Design review of a minibinder against a Kribbella DUF4397 domain-containing protein

Target, the Kribbella DUF4397 domain-containing protein (possibly one domain of it): MDGQDSGVPVDAVRAGPGQFRLAAERVEIDLLFATGGQTFRVISRPVDIGSGRYLVTVAVVAGPGAGSQLTVQVQVGSRLNRGRP

Starting design, an 81-residue minibinder: MSEEEKRQRFYETLAILVNAMRKSEKAFMRAVKEIDDEGIEIFIEIGEEEMKSGKLENYSPEVRMNINKILVVLKEELKQR

A model of the two together, with the target as the first chain:
């Protein structure tokens, strides 16, 4: 009943076991993340386009289009699903 | 083609060319030669618009420095085709 000042951090409680919040230092080659039924791996050095946005080339390593590559924007602070190798 | 599609092609070309520039001048010029006329035209259109609107100030220092060189090179390439 007395957890008002020492309670579990809100972000830690709300973070699902399969998600993470994207930090700037994590935007790097080999980052894995999943969305829309696909899993992506970053394969290029990110291009910082400002305002926390990075352009990355990713390979689709699982799901529709596996084996293809595309360029996407990722936003620092967004929640991404963890990718599986 | 919609403005959203043009902007996506612009970003794709930007990422390709910046990464090629990071490797070498030879890699950069090779990447430029592989872009079709439409891709070059879209990049120039959007890049010029970004410059005129002042939106380049929102980009990283690396992109701001490189986008000017890229525009010059792409305009010259298109002119010679």
């Amino acid at each position: 009943m007395d957890g008002q000042d020492s309670g579990v951090p809100v972000d830690a409680v709300r973070a699902g076991p399969g998600q993470f919040r994207l930090a700037a230092e994590r935007v790097e080659i080999d980052l894995l993340f999943a969305t829309g039924g696909q899993t992506f791996r970053v394969i290029s050095r990110p291009v910082d386009i400002g305002s926390g946005r990075y352009l990355v080339t990713v390979a689709v390593v699982a799901g529709p289009g596996a084996g293809s590559q595309l360029t996407v924007q990722v936003q620092v602070g967004s929640r991404l699903n963890r990718g599986r190798p | 083609m919609s403005e959203e599609e043009k902007r996506q092609r612009f970003y794709e070309t930007l990422a390709i060319l910046v990464n090629a520039m990071r490797k070498s001048e030879k890699a950069f010029m090779r990447a430029v030669k592989e872009i079709d006329d439409e891709g070059i035209e879209i990049f120039i259109e959007i890049g010029e618009e970004e410059m005129k609107s002042g939106k380049l100030e929102n980009y990283s220092p690396e992109v701001r420095m490189n986008i000017n060189k890229i525009l010059v090179v792409l305009k010259e390439e298109l002119k010679q085709r």

The site lay mainly on the target's strands, where Val47, Ile49 and Leu55 offered hydrophobic surface, flanked by Thr71 and a loop carrying Arg45. The binder met it with its first helix and the loop around Ser60. All structures here were computed, and every rise, fall or tie in affinity is likewise an estimate, not a measurement. Each round mutated the template, meaning the best design so far.

Round 1 changed Asn19 to Val in the binder's first helix, where the amide had hydrogen-bonded to the backbone of target Arg45. Predicted affinity decreased, and the starting design remained the template. The complex could not be modelled reliably; valine's inability to make that bond may have contributed.

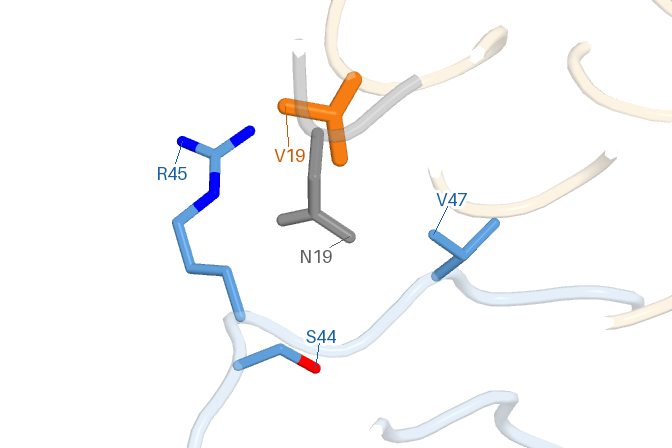
Asn19 to Val near target Ser44, Arg45 and Val47, with the old side chain gray, the new one orange and target residues blue. Here and below, any dashes link polar atoms that lie close in one sampled model; the text follows the consensus of the predictions, so the two can differ.

Round 2 changed Arg7 to Met, at a first-helix position without steady target contact. The variant ranked higher and became the template. Methionine made no steady contact either, so the contacts did not explain the gain.

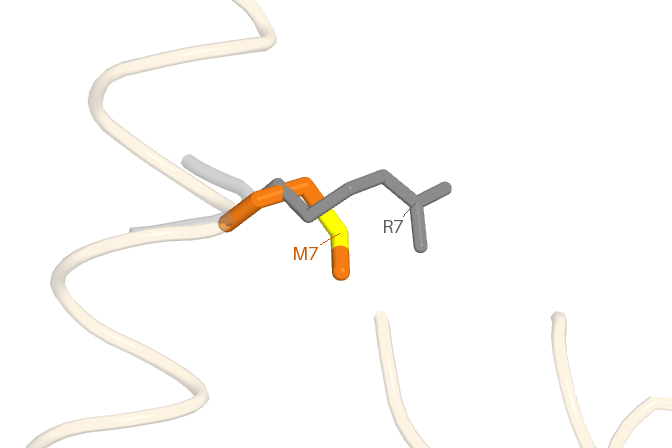
Arg7 to Met, with no target residue near enough to draw.

In round 3, Tyr59 to Trp altered a binder loop residue that rested against target Ile49. Predicted binding was weaker, and the mutation was dropped. Tryptophan still reached Ile49, so its larger ring or missing hydroxyl may have suited the loop less well.

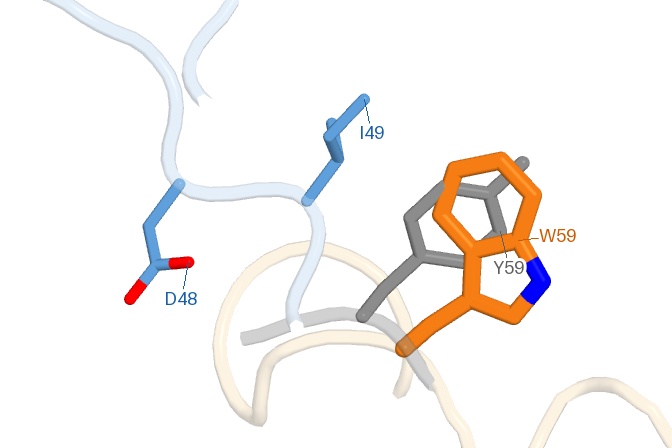
Tyr59 to Trp beside target Asp48 and Ile49.

Round 4 combined Glu12 to Pro, Asn19 to Leu and Tyr59 to Phe. The old residues had contacted target Thr71, the Arg45 backbone and Ile49, respectively. The variant ranked far lower and was discarded. Its placement was uncertain. Proline tends to disrupt helices, making it a plausible cause, but no mutation was isolated.

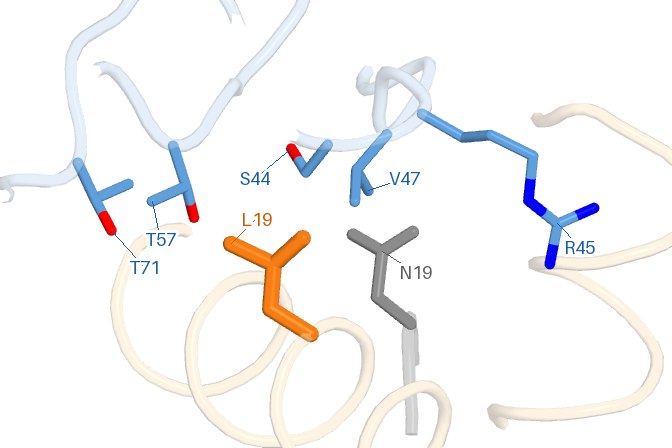
Asn19 to Leu near target Ser44, Arg45, Val47, Thr57 and Thr71.

Round 5 brought Gln8 to Asn, Ala15 to Tyr and Lys23 to Arg, all in the first helix. Gln8 had hydrogen-bonded to the backbone of target Thr71, Ala15 had touched Leu55, and Lys23 had no steady partner. Predicted affinity increased greatly, and all three entered the template.

Tyr15 spread across target Ser44, Arg45, Val47 and Leu55, hydrogen-bonding to Ser44 and the Arg45 backbone. Asn8 only grazed the target, and Arg23 made no steady contact. In the binder loop, the Asn58 backbone gained bonds to target Ser51 and Arg53, and Ser60 paired backbone to backbone with Ile49. Binder Tyr11, Glu12 and Val18 lost their packing against Ile49, Thr71 and Val47, respectively. Tyrosine's ability to cover hydrophobic surface while reaching polar groups was an attractive explanation, though the credit belonged to the set.

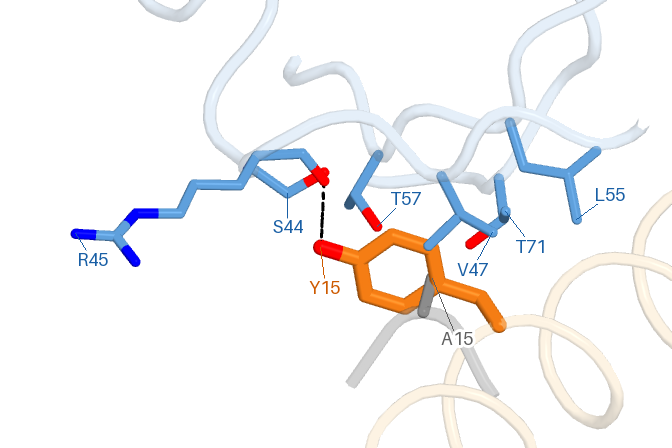
Ala15 to Tyr among target Ser44, Arg45, Val47, Leu55, Thr57 and Thr71.

Round 6 tried Glu4 to Ala, Glu12 to Asp and Val63 to Arg. Glu4 had no steady contact, Glu12 brushed target Thr71, and Val63, in the fourth helix, lay against Ile49. Predicted binding was much weaker, so none was kept. No dependable complex emerged. A long, charged arginine beside hydrophobic Ile49 was one possible cause.

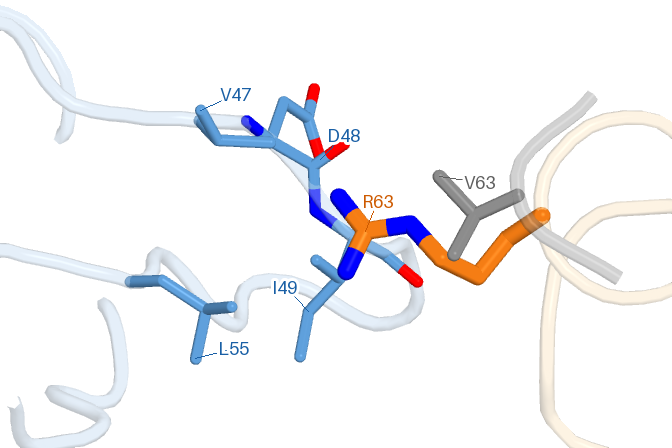
Val63 to Arg, laid onto the earlier design's pose, near target Val47, Asp48, Ile49 and Leu55.

Round 7 changed Tyr59 to Lys, replacing the binder's ring against target Ile49. Predicted affinity fell sharply, and the template stood. The binding arrangement became uncertain, perhaps because a flexible, charged chain could not replace a broad aromatic face.

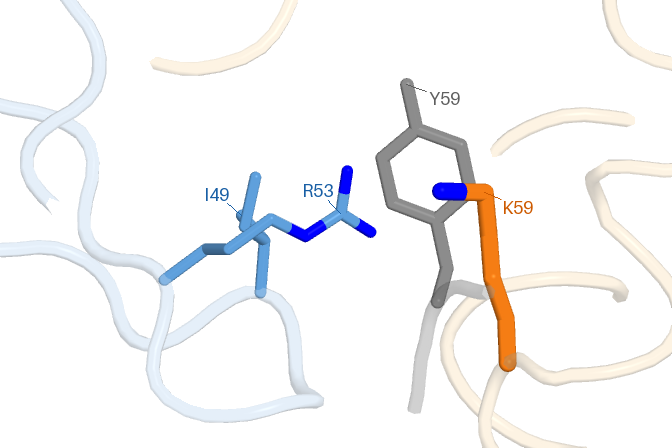
Tyr59 to Lys, laid onto the earlier design's pose, near target Ile49 and Arg53.

Round 8 joined Glu12 to Met, Val18 to Tyr and Asn19 to Arg. In the template, Glu12 lightly touched target Thr71, and the other two skimmed Val47. The combination ranked far lower and was set aside. Met12 remained marginal, while Tyr18 and Arg19 both packed against Val47, with Arg19 near the like charge of target Arg45. Binder Asn8 and Tyr59 gained contacts with Leu70 and Arg53, but the loop lost its bonds to Ser51 and Ile49. Repulsion and loop displacement may have outweighed the added packing.

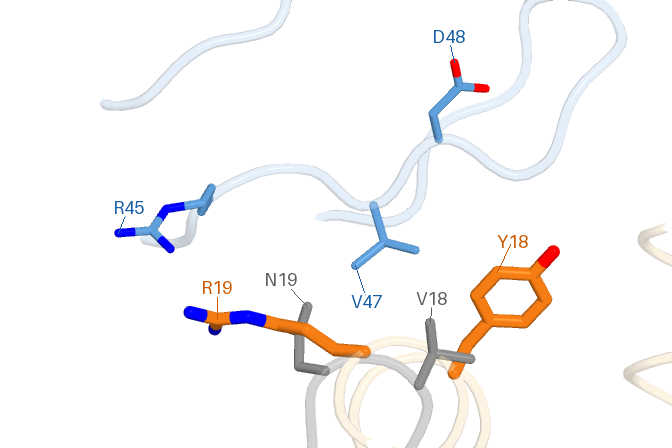
Val18 to Tyr and Asn19 to Arg near target Arg45, Val47 and Asp48.

Round 9 shortened binder Leu14 to Val where it met target Leu55. A large decrease in predicted affinity followed, and leucine stayed. The model found no trustworthy placement. Valine probably lacked the reach for Leu55, and its branching near the backbone is also less suited to a helix.

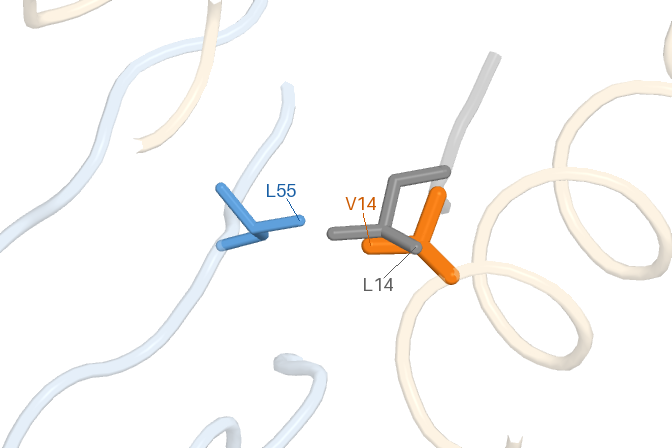
Leu14 to Val beside target Leu55.

In round 10, Tyr11 to Phe removed a hydroxyl from a binder residue that contacted target Leu55, Thr71 and Gln73 and hydrogen-bonded to Gln73. Predicted binding was far weaker, and tyrosine was retained. Phenylalanine packed against Ile49, Leu55 and Gln73 without the bond, while binder Tyr15 picked up Thr71. Because plenty of packing survived, the hydroxyl appeared important for anchoring the ring.

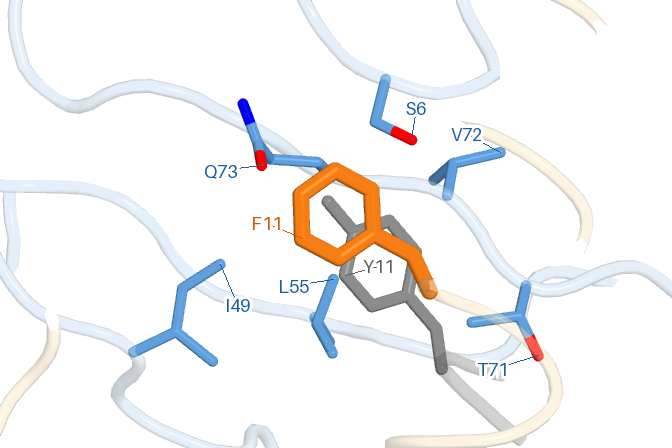
Tyr11 to Phe among target Ser6, Ile49, Leu55, Thr71, Val72 and Gln73.

Round 11 combined Glu4 to Asp, Tyr11 to Arg and Leu14 to Thr. Glu4 lacked a steady partner, Tyr11 held its bond to target Gln73 and the surrounding packing, and Leu14 met Leu55. The variant ranked far lower and was not carried forward. Its pose was unreliable. Putting polar side chains at both Leu55 contacts was a likely liability, consistent with the sensitivity of each position alone.

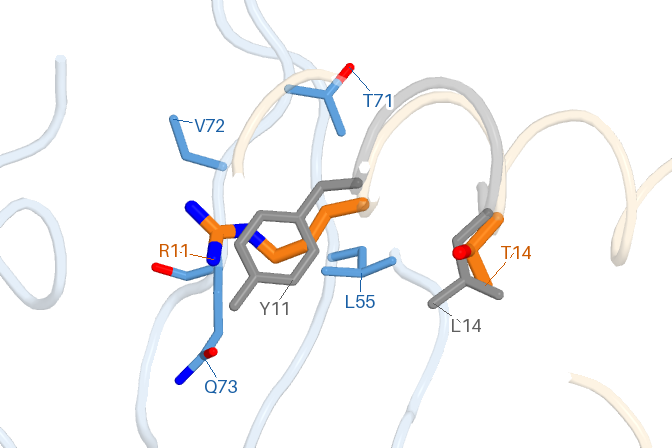
Tyr11 to Arg and Leu14 to Thr, laid onto the earlier design's pose, near target Leu55, Thr71, Val72 and Gln73.

Round 12 changed binder Tyr59 to Leu at the contact with target Ile49. Predicted affinity decreased steeply, leaving the template as it was. No convincing pose resulted, suggesting that hydrophobicity alone could not substitute for tyrosine's shape and hydroxyl.

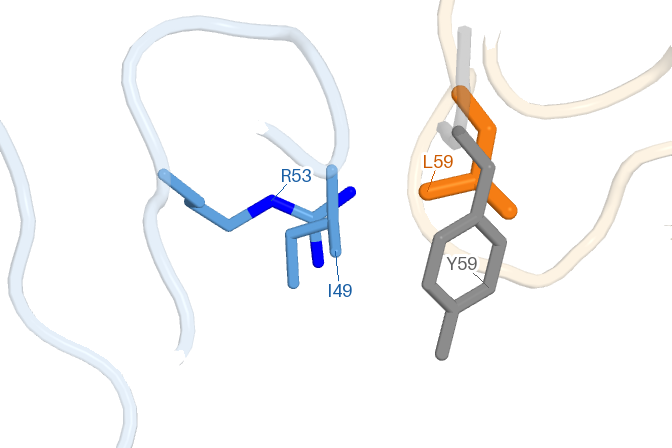
Tyr59 to Leu near target Ile49 and Arg53.

Round 13 changed binder Glu12 to Thr, where glutamate had made only glancing contact with target Thr71. Predicted binding was much stronger, and this became the template. Thr12 hydrogen-bonded to Thr71. Near the start of the helix, Glu3 and Glu4 settled against target Pro17, and Glu4 formed a salt bridge with target Arg14, although Asn58 lost its bond to Ser51. A short hydroxyl side chain apparently matched the distance to Thr71 and may have helped seat the helix.

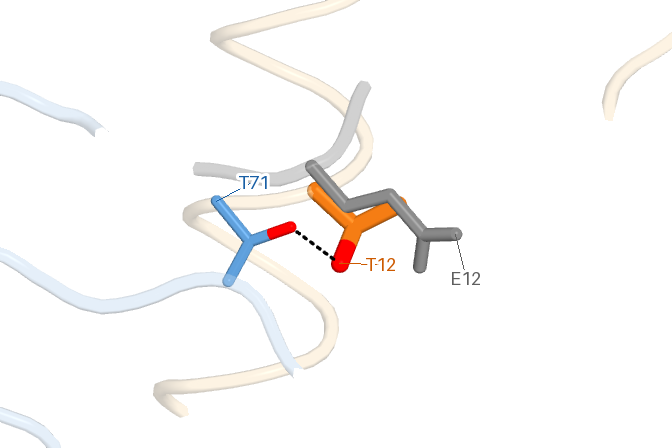
Glu12 to Thr beside target Thr71.

Round 14 changed Asn58 to Ser, at a binder loop residue whose backbone bonded to target Arg53. The ranking was essentially unchanged, and Asn58 stayed. Serine preserved the bond, as was reasonable for an interaction made by the main chain.

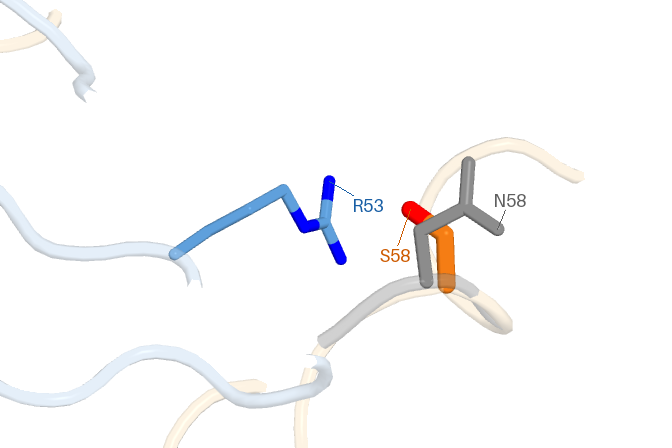
Asn58 to Ser beside target Arg53.

Round 15 tried Tyr59 to Val, again at the binder's contact with target Ile49. The variant ranked far lower and was dropped. It could not be placed with confidence; like leucine, valine probably offered too little of the surface that the ring supplied.

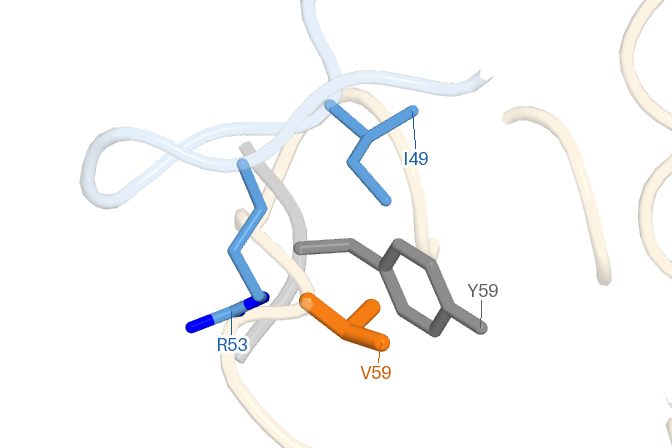
Tyr59 to Val, laid onto the earlier design's pose, near target Ile49 and Arg53.

In round 16, Val63 to Ile enlarged the fourth-helix residue touching target Ile49. Predicted affinity held about level, and the template kept valine. Isoleucine made the same contact, suggesting room for an extra carbon but little benefit from it.

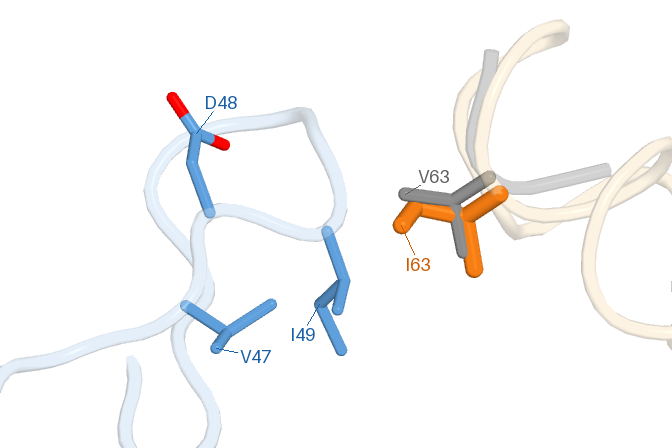
Val63 to Ile near target Val47, Asp48 and Ile49.

Round 17 combined Val18 to Trp, Tyr59 to Ala and Ser60 to Asn. Val18 had grazed target Val47, Tyr59 had packed against Ile49, and Ser60 had paired with the Ile49 backbone. Predicted binding weakened greatly, and all three were discarded. The binder shifted: Trp18 covered Val47 and Ile49, Ala59 had no steady contact, and Asn60 only brushed Arg53 and Gln73. Binder Glu4 left Pro17, and Tyr11 left target Gly18 and Gln19. The new bulk seemingly could not compensate for losing the loop's hold.

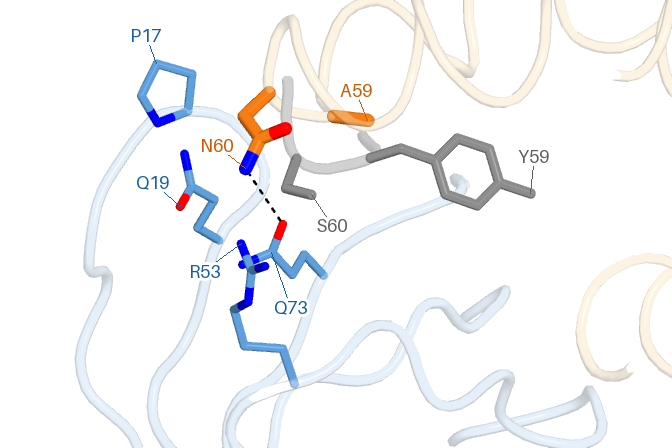
Ser60 to Asn and Tyr59 to Ala, with the old binder laid onto the new pose, near target Pro17, Gln19, Arg53 and Gln73.

Round 18 made Tyr15 to Phe, Asn19 to Arg and Arg22 to Glu. Tyr15 had bonded to target Ser44 and the Arg45 backbone while covering Val47 and Leu55; Asn19 had skimmed Val47, and Arg22 both Val47 and Asp48. The variant ranked far lower, and the template was unchanged. Phe15 packed broadly but made neither hydrogen bond. Arg19 bonded to the backbone of target Arg45 and Pro46, at the price of neighbouring like charges, and Glu22 scarcely reached Arg45. Either the missing hydroxyl or the repulsion could have contributed.

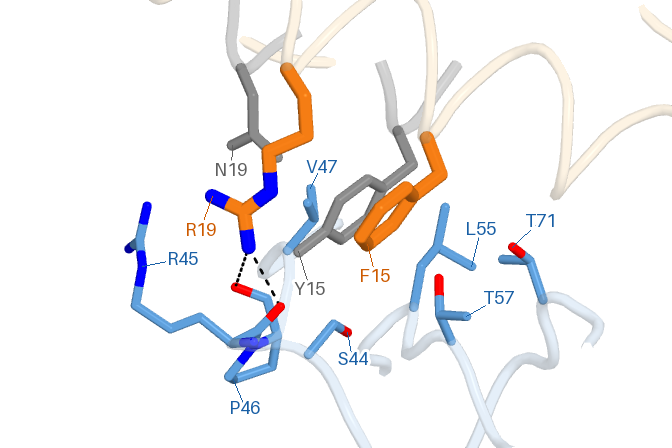
Tyr15 to Phe and Asn19 to Arg near target Ser44, Arg45, Pro46, Val47, Leu55, Thr57 and Thr71.

Round 19 combined Tyr15 to Ala, Asn19 to Val and Met21 to Ala. Tyr15 had spanned target Ser44, Arg45, Val47 and Leu55, Asn19 had brushed Val47, and Met21 had no steady contact. Predicted affinity decreased substantially, and none was adopted. Ala15 retained only Leu55, while Val19 stayed marginal and Ala21 had no steady partner. Binder Val18 regained Val47 and Asn58 regained Ser51, but the contacts with target Pro17 and Arg14 disappeared. Losing the tyrosine was a likely contributor, though it was not tested alone.

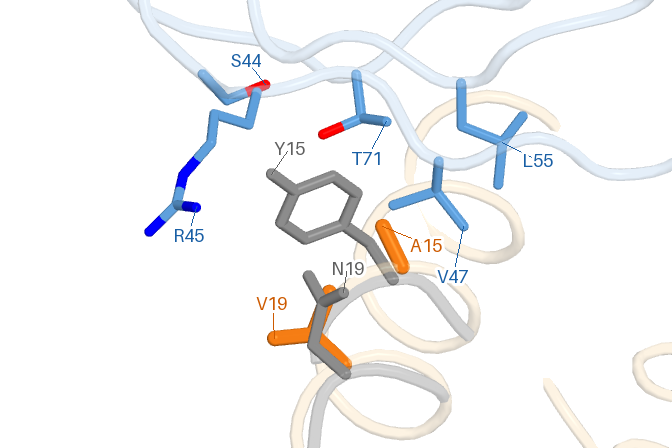
Tyr15 to Ala and Asn19 to Val near target Ser44, Arg45, Val47, Leu55 and Thr71.

The best design was the template from round 13, which carried Arg7 to Met, Gln8 to Asn, Glu12 to Thr, Ala15 to Tyr and Lys23 to Arg. It ranked far higher than the start, and its interface was predicted with confidence.

Its sequence: MSEEEKMNRFYTTLYILVNAMRRSEKAFMRAVKEIDDEGIEIFIEIGEEEMKSGKLENYSPEVRMNINKILVVLKEELKQR

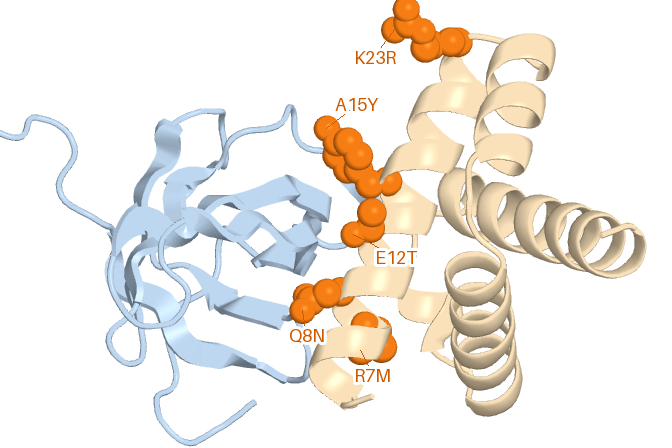
The whole final complex, with the target pale blue, the binder pale orange and side chains that differ from the start as orange spheres.

The predictions favored a helix that covered target Leu55 and Val47 while hydrogen-bonding on either side. Binder position 11 called for tyrosine, whose ring lay against Leu55 and whose hydroxyl could reach target Gln19 and Gln73. Tyrosine at 15 bridged the hydrophobic patch to Ser44 and the Arg45 backbone, although its evidence came only from combined mutations. Position 14 favored leucine's reach, and position 12 a threonine bonded to target Thr71. In the best model, binder Glu3, Glu4 and Met7 also met Pro17, Glu4 paired with target Arg14, and Asn8 bonded to the Thr71 backbone.

Around target Ile49, the predictions favored tyrosine at binder position 59, valine or isoleucine at 63, and a loop that kept its backbone bonds from Ser60 to Ile49 and from position 58, asparagine or serine, to Arg53. They argued against replacing Tyr59, removing the Tyr11 hydroxyl, shortening Leu14 or putting valine at 19. With less certainty, because these mutations came in groups, they also disfavored arginine at 19 or 63, proline at 12 and large aromatics at 18.